# Mutational analysis of a nanobody against a TfoX/Sxy family protein

The target was a TfoX/Sxy family protein from an Omnitrophica bacterium, and the sequence used may be a single domain of it.

Target sequence: MSDPGGMKNIGPVSGQWLAAAGITTLDDLQKIGAVEAYGRVCDLGIKPSLNLLWALEGAVRGIPFHALTEDERKSLRERVAERRPQGPCAGHE

Starting nanobody (VHH): QVQLQESGGGLVQAGGSLRVSCAASGRTFNIHLTAWFRQAPGKEREFLAAMISDGSTFYGDSVRGRFTISRDYAKNSVDLQLDGLRPEDTAVYYCAALVPLGGSKLGPRVFYWGQGTQVTVSS

Backbone model:
């Protein structure tokens, strides 16, 4: 499935989490990147799925998230782990 | 720096209601988001609801429709109305405030936490 990207492909619940984290536009997301945006949702104490991480990276790069390779997905997971969430978040406690 | 104080917890029968309040003091102008969480012994902390400084509100999936976050302007507090309470809602309820550092909404940030207020729901 071809998806040109954008925050429209982030579901309404995930969009609310991003807004709570201060990320309301594509420009906001592009300024901080997918790893930081995902980490900020985690900082709220929310347990977002990895599909959110893929969707955020797709939005930043302007590509469908299913176009990410397994190596790219692995790199994203590693960078999220290295970022270390600041608040209560599943996976870091 | 921000200090938070929760109040309004207590014992209530299943099906009942409570209102918990979060009073903030200190540099409260800088608060971007005030949120409510809960934690039962041995469980992970769970997000319940948040209010952003612009008035927008967000809810966790497990409590959508039962809990309502609001600002009480007379008390200068962010409140969480807990309706339809069940024994599994028993927990310590925590208030948290997200404060951006350096004046940018996208910059570094810190969470401040209250001490919590106990809510106990009997069957």
């Amino acid at each position: 499935m071809s998806d040109p990207g954008g925050m429209k492909n982030i579901g309404p619940v995930s969009g609310q989490w991003l807004a709570a984290a201060g990320i309301t536009t594509l420009d906001d997301l592009q300024k901080i990147g997918a790893v930081e945006a995902y980490g900020r949702v985690c900082d709220l104490g929310i347990k977002p799925s990895l599909n959110l991480l893929w969707a955020l990276e797709g939005a930043v790069r302007g590509i469908p998230f299913h176009a990410l390779t397994e190596d790219e997905r692995k790199s994203l997971r590693e960078r999220v782990a290295e970022r270390r969430p600041q608040g209560p978040c599943a996976g870091h406690e | 720096q921000v200090q938070l104080q929760e109040s309004g917890g207590g014992l209530v029968q299943a099906g009942g209601s409570l209102r918990v309040s979060c009073a903030a003091s200190g540099r409260t102008f800088n608060i971007h988001l005030t949120a409510w969480f809960r934690q039962a012994p041995g469980k992970e902390r769970e997000f319940l609801a948040a209010m952003i400084s612009d008035g927008s509100t967000f809810y966790g999936d497990s409590v959508r429709g039962r809990f309502t976050i609001s600002r009480d302007y007379a008390k200068n507090s962010v409140d969480l109305q807990l309706d339809g309470l069940r024994p599994e809602d028993t927990a310590v309820y925590y208030c948290a405030a997200l404060v951006p550092l350096g004046g940018s909404k996208l910059g570094p940030r810190v969470f401040y936490w209250g001490q919590g207020t106990q809510v106990t729901v009997s069957s």

The site was largely helical, combining nonpolar target residues (A20, A21, I32, L44) with polar and charged ones (Q16, D28, K31, R40, D43) and neighbouring loops. Residues are numbered sequentially along each chain, without an antibody numbering scheme, and belong to the binder unless identified as the target's. All structures were computer models, and effects on binding were predicted from them rather than measured.

## I52V, L106Y and G107Y

In the starting design, I52 in CDR2 lay against target A20. In CDR3, L106 contacted target D28, K31 and I32 and hydrogen-bonded through its backbone to target R40, which G107 grazed. The variant scored below the starting design, which remained the running best. It could not be placed reliably, possibly because two added rings crowded the loop.

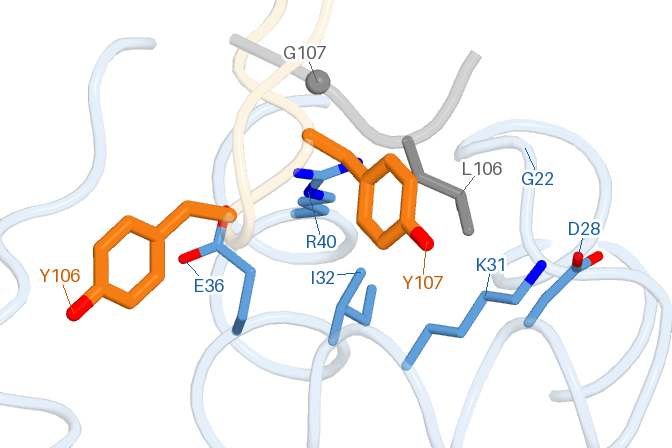
L106Y and G107Y are overlaid on the earlier pose near target D28, K31 and R40, with old side chains gray, new ones orange and target residues blue. Only one of the repeated predictions is pictured each time, with dashes for its possible hydrogen bonds; the text follows the consensus of the predictions, so the two can differ.

## L106S and R109W

L106 rested on target D28, K31 and I32, while R109, also in CDR3, lay against the like-charged target R40. Together the mutations were predicted to be harmful. No dependable pose emerged, although serine plausibly offered too little surface to replace leucine.

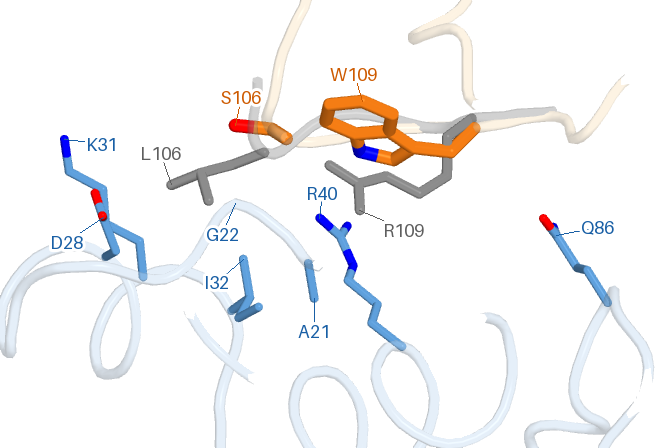
R109W and L106S are superimposed on the earlier pose beside target K31, I32 and R40.

## L33M and L98N

L33 in CDR1 contacted target A20, which L98 in CDR3 only brushed. The pair was predicted to be harmless but offered no clear gain and was not kept. M33 reached target L44 as well as A20, and N98 stayed at the margin. Methionine seemed able to fill leucine's nonpolar role in this pose.

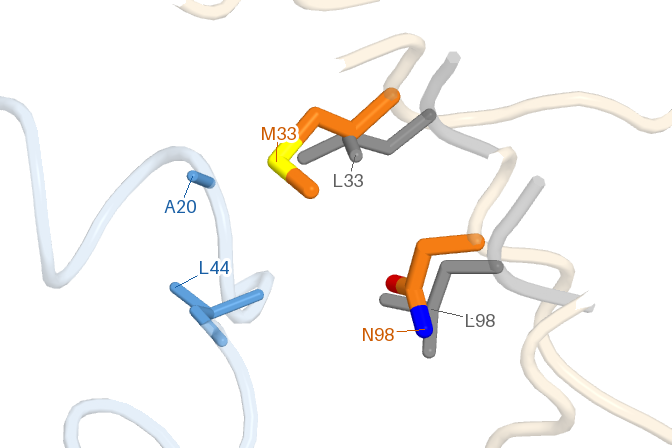
L33M and L98N are shown with target A20 and L44.

## F58L and G107Y

F58 in CDR2 covered target Q16 and A20, and G107 skimmed target R40. This variant was inferior to the running best by the score. Its placement was uncertain, and one explanation is that tyrosine did not fit where glycine had needed no side-chain space.

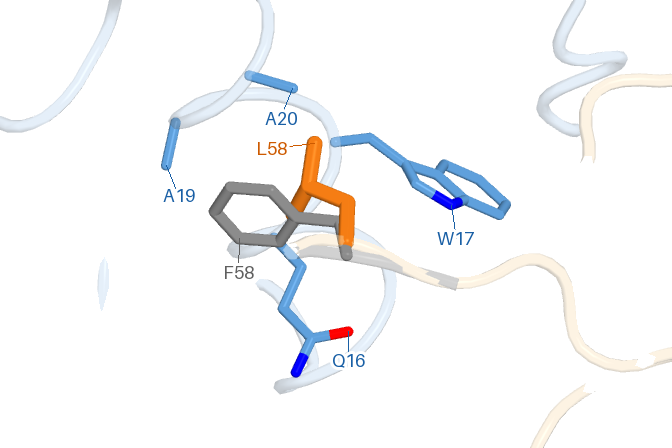
F58L is overlaid on the earlier pose near target Q16, A19 and A20.

## I52L, P100L and K105P

I52 touched target A20. Within CDR3, P100 had no lasting contact and K105 formed a salt bridge with target D28. By the model, the variant was less likely to bind, and its pose was unresolved. Proline cannot supply that salt bridge, which may have contributed.

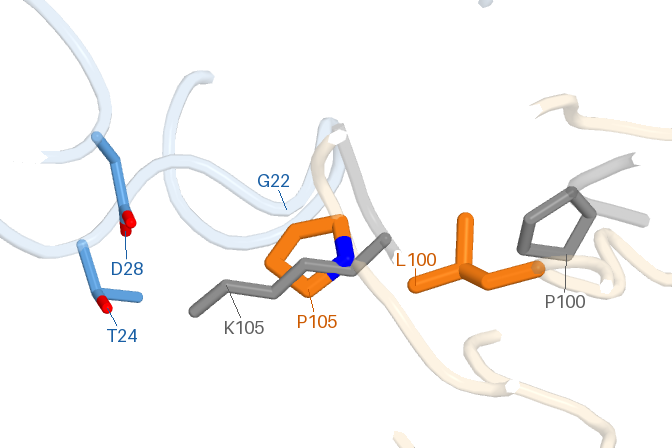
K105P and P100L appear with target G22, T24 and D28.

## L33H and L106N

Polar residues replaced L33, beside target A20, and L106, beside target D28, K31 and I32. The result scored below the running best. No reliable contacts could be assigned, but a loss of nonpolar packing was a plausible cause.

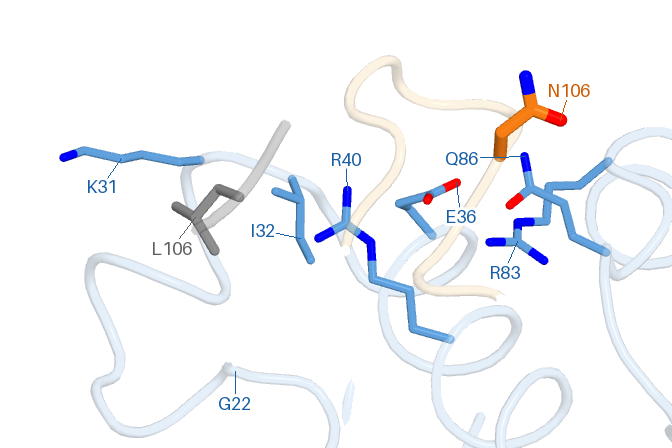
L106N is laid onto the earlier pose near target K31, I32 and R40.

## F58Q, K105S and F111A

F58 lay over target Q16 and A20, K105 paired with target D28, and F111 in CDR3 covered target D43 and L44. These mutations were predicted to be harmful. The model found no convincing arrangement, perhaps because two aromatic surfaces and a charge pair were removed at once.

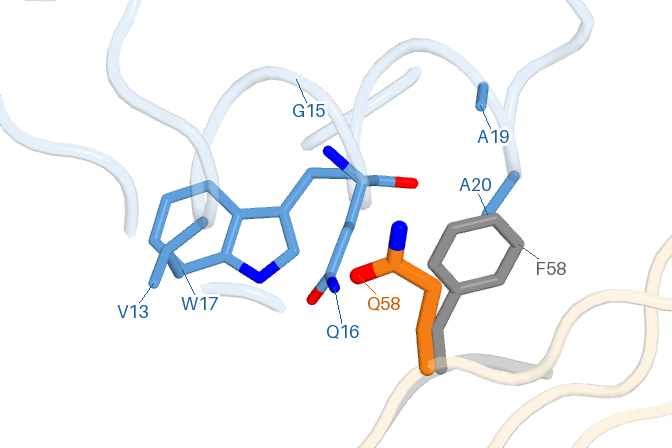
F58Q is superimposed on the earlier pose beside target Q16, W17 and A20.

## R109I and V110R

R109 pressed against target R40 despite their shared positive charge, while its neighbour V110 made no consistent contact. The variant was superior by the score and became the running best, carrying both mutations forward. I109 still lay against target R40, and R110 had no stable partner. Isoleucine probably preserved packing while relieving repulsion, although neither mutation was tested alone.

The pose also shifted. Framework F47 left target I46 and gained target Q16 and A20, and L98 settled against target A21. Meanwhile I52 lost target A20, and F58 lost target Q16.

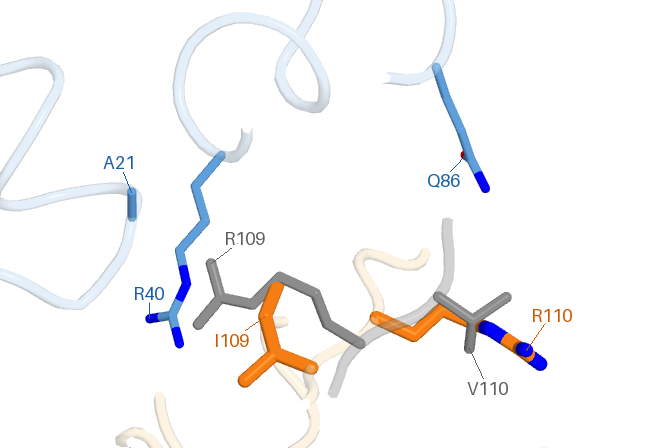
R109I and V110R are shown with target A21, R40 and Q86.

## L33V, G107F and I109K

In the shifted pose, L33 brushed target A19 and A20, the G107 backbone hydrogen-bonded to target R40, and I109 leaned on that same arginine. The variant scored far below the new running best and had no trustworthy pose. Lysine may have restored the charge repulsion, and phenylalanine may have disturbed the backbone bond.

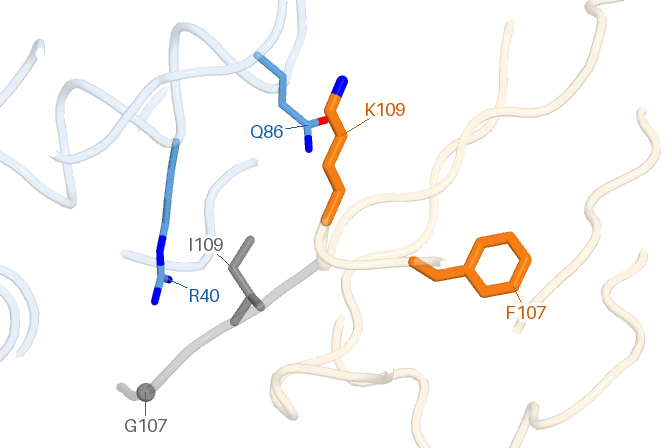
I109K and G107F are overlaid on the earlier pose near target R40 and Q86.

## L33R and Y59D

L33 lightly touched target A19 and A20, as Y59 in CDR2 did target Q16. The model rated this variant much less likely to bind and could not position it reliably. Such slight contacts did not explain so large a loss, though charged side chains may be costly to accommodate there.

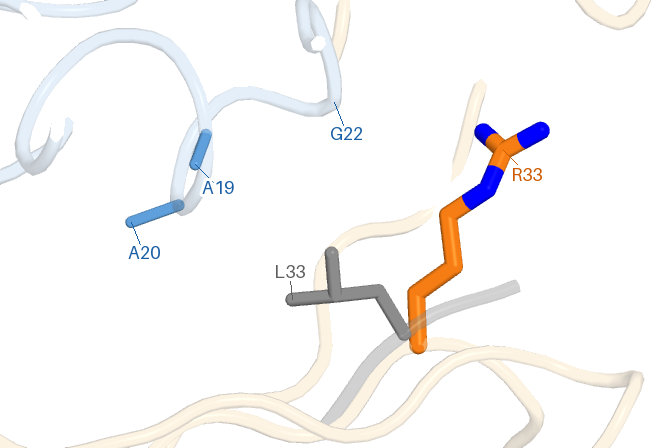
L33R is laid onto the earlier pose beside target A19, A20 and G22.

## L33A and L106G

These mutations shortened L33, at the edge of target A19 and A20, and removed the L106 side chain from target D28, K31 and I32. They were predicted to be very harmful. The pose was indeterminate, and reduced packing and a looser CDR3 were both possible causes.

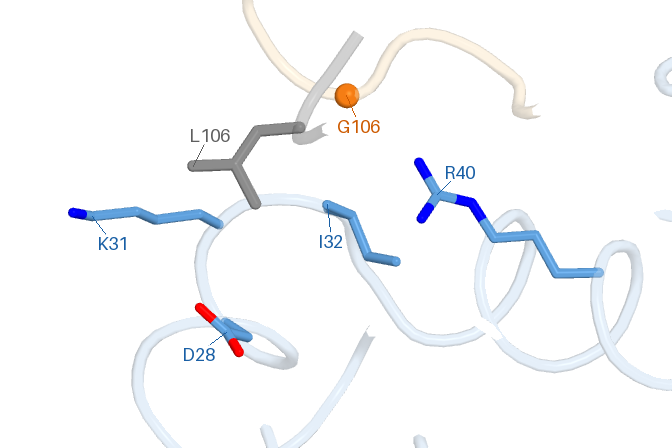
L106G is superimposed on the earlier pose near target D28, K31 and I32.

## K105P, R110E and F111W

K105 formed a salt bridge with target D28 and hydrogen-bonded to the target G22 backbone, while its own backbone bonded to target R40. R110 had no regular partner, and F111 covered target A21, D43 and L44. By the score, the variant was far inferior, with no dependable placement. Proline lacks lysine's charged amine, and tryptophan may have been too large.

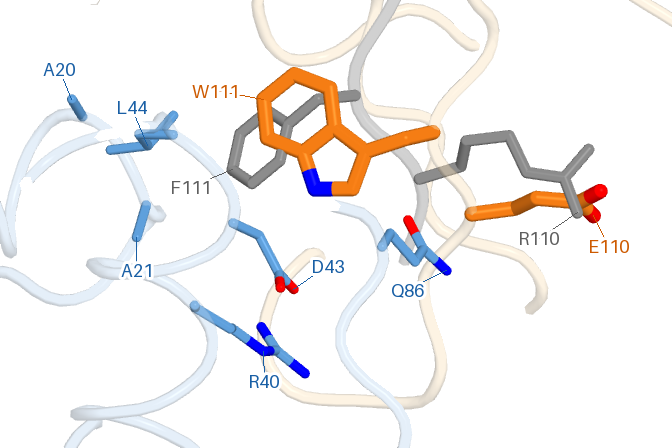
F111W and R110E appear with target A21, R40, D43 and L44.

## L106T, G107E and F111L

L106 contacted target D28, K31 and I32, the G107 backbone bonded to target R40, and F111 rested on target A21, D43 and L44. This combination scored far below the running best, and its contacts could not be established. Smaller side chains at 106 and 111 may have left gaps, and glutamate may have restricted a turn that glycine allowed.

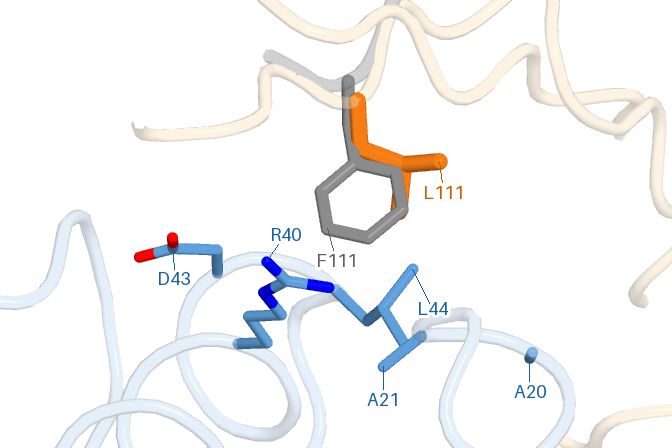
F111L is overlaid on the earlier pose beside target A21, D43 and L44.

## L33M, F58W and L98Y

L33 skimmed target A19 and A20, F58 lay against target A19, and L98 met target A21. Binding was much less likely, by the model, and no clear pose emerged. Because L33M had been tolerated in the starting pose, crowding by the larger aromatic residues seemed the likelier cause.

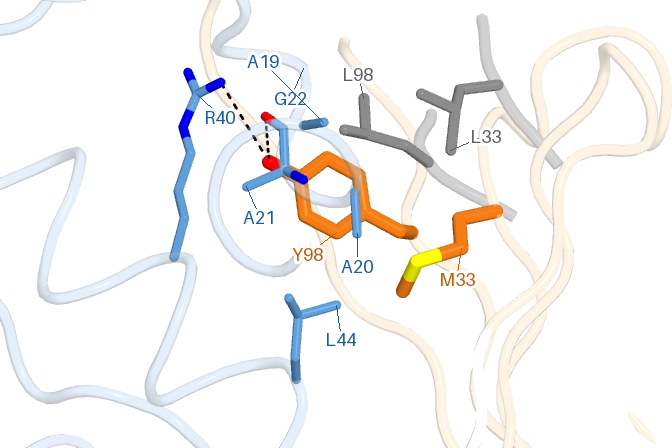
L98Y and L33M are shown with target A19, A20 and A21.

## L33A and L98K

L33 bordered target A19 and A20, and L98 made nonpolar contact with target A21. The pair was predicted to be strongly harmful. The arrangement was unresolved, but lysine may have put an uncompensated charge against the target's alanines while A33 offered less cover.

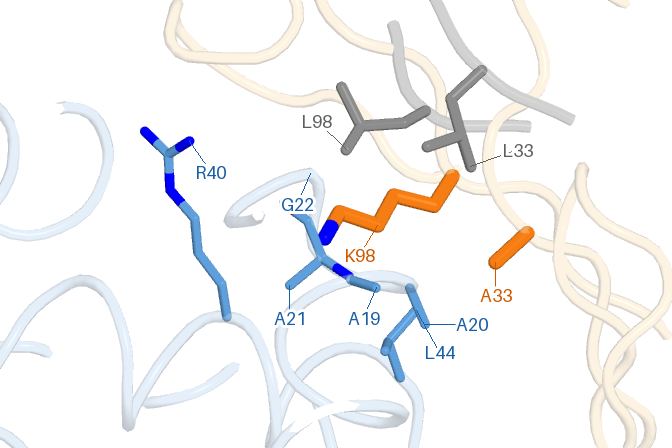
L98K and L33A appear beside target A20, A21 and L44.

## I52E, F58L and G103P

F58 rested on target A19, whereas neither I52 nor the CDR3 residue G103 touched the target consistently. The variant scored far above the running best and replaced it, so all three mutations were kept. L58 lay against target Q16, E52 just reached target T24, and P103 had no lasting contact. Elsewhere, K105 gained packing against target G22, and L106 lost target I32.

These modest contact changes did not fully explain the gain. Proline may have stiffened CDR3 in a useful shape, and glutamate may have suited an exposed position better than isoleucine. F58L had earlier appeared in an inferior variant with G107Y, so its own contribution remained unknown.

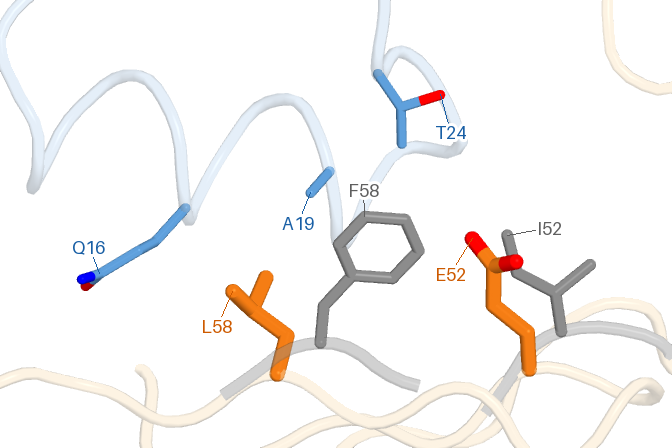
F58L and I52E are shown with target Q16, A19 and T24.

## L58S and I109Y

L58 contacted target Q16, and I109 contacted target R40. Against the new running best, the variant was far inferior by the score and could not be placed with confidence. Serine may have been too small to maintain packing, or tyrosine too bulky beside the arginine.

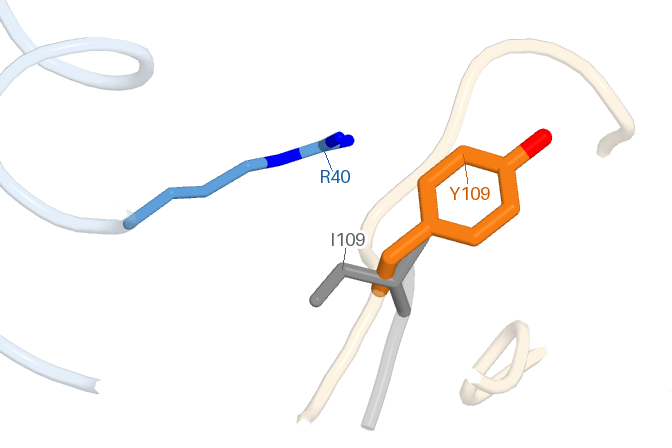
I109Y is laid onto the earlier pose next to target R40.

## L33M and K105P

L33 sat against target A20. K105 engaged target G22, formed the salt bridge with target D28 and bonded through its backbone to target R40. The mutations were predicted to be very harmful.

M33 contacted target A19 and A20, while P105 kept only the backbone bond to target R40. Since methionine preserved its packing and had been tolerated once before, the loss of lysine's interactions with target G22 and D28 was the more probable cause.

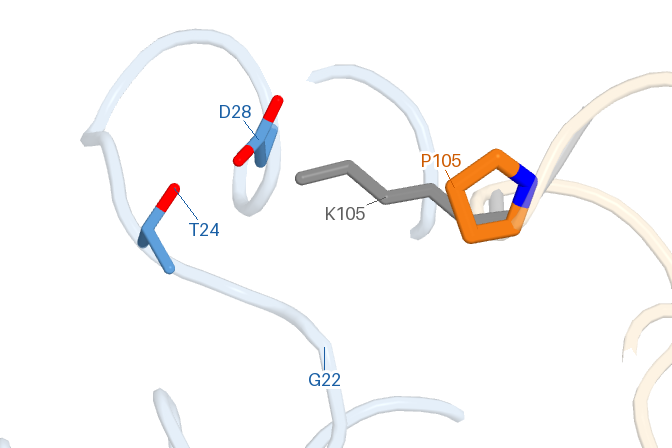
K105P appears with target G22, T24 and D28.

## L106N, G107A and I109Y

L106 lay along target D28 and K31, while the G107 backbone and the I109 side chain both engaged target R40. The variant scored far below the running best. It yielded no reliable pose, possibly because the mutations together reshaped the loop spanning these target residues.

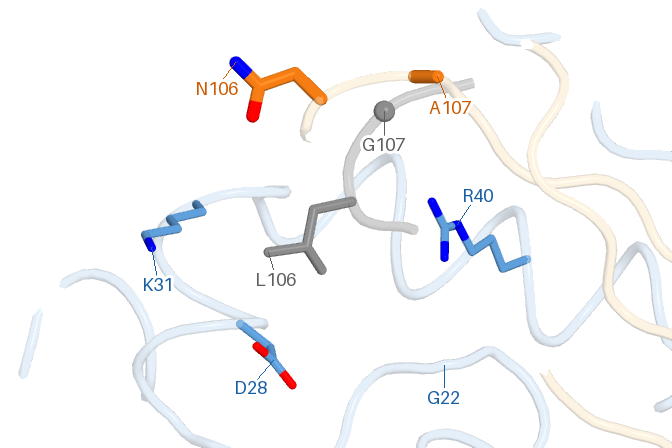
L106N and G107A are overlaid on the earlier pose near target D28, K31 and R40.

## The final design

The best design overall carried I52E, F58L, G103P, R109I and V110R. It scored far above the starting nanobody, and its interface was predicted with confidence.

Final sequence: QVQLQESGGGLVQAGGSLRVSCAASGRTFNIHLTAWFRQAPGKEREFLAAMESDGSTLYGDSVRGRFTISRDYAKNSVDLQLDGLRPEDTAVYYCAALVPLGPSKLGPIRFYWGQGTQVTVSS

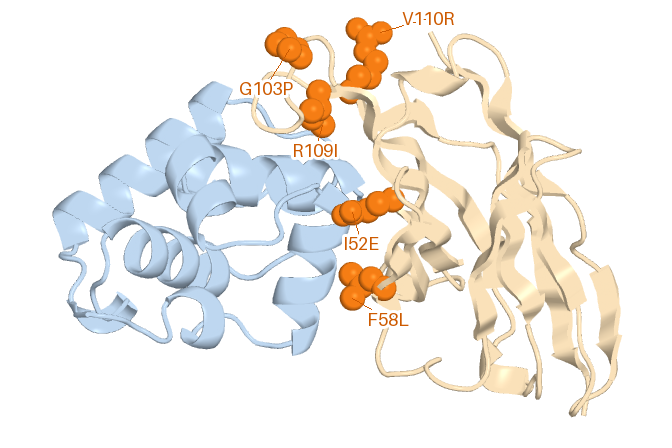
The whole final complex is shown with the target in pale blue, the binder in pale orange and the side chains that differ from the start as orange spheres.

## What the predictions favored

CDR3 carried much of the modelled interface. The predictions favored lysine at 105 to engage target D28 and G22, leucine at 106 against target D28 and K31, and glycine at 107, whose backbone bonded to target R40. They also favored an uncharged aliphatic residue at 109 beside that arginine, and phenylalanine at 111 across target A21, R40, D43 and L44.

Leucines at 33, 58 and 98 suited target A20, Q16 and A21, respectively. The framework, which was never varied, also contributed: F37 and W113 met target L44, F47 covered target Q16 and A20, and D61 hydrogen-bonded to target Q16. E52 and P103 accompanied the largest gain despite making little or no contact.

The predictions argued against losing the lysine at 105, replacing L106, G107 or F111, placing positive charge at 33, 98 or 109, and introducing bulky rings at 98 or 109. Every variant combined mutations, so these preferences are inferences from recurring patterns, and actual binding remains untested.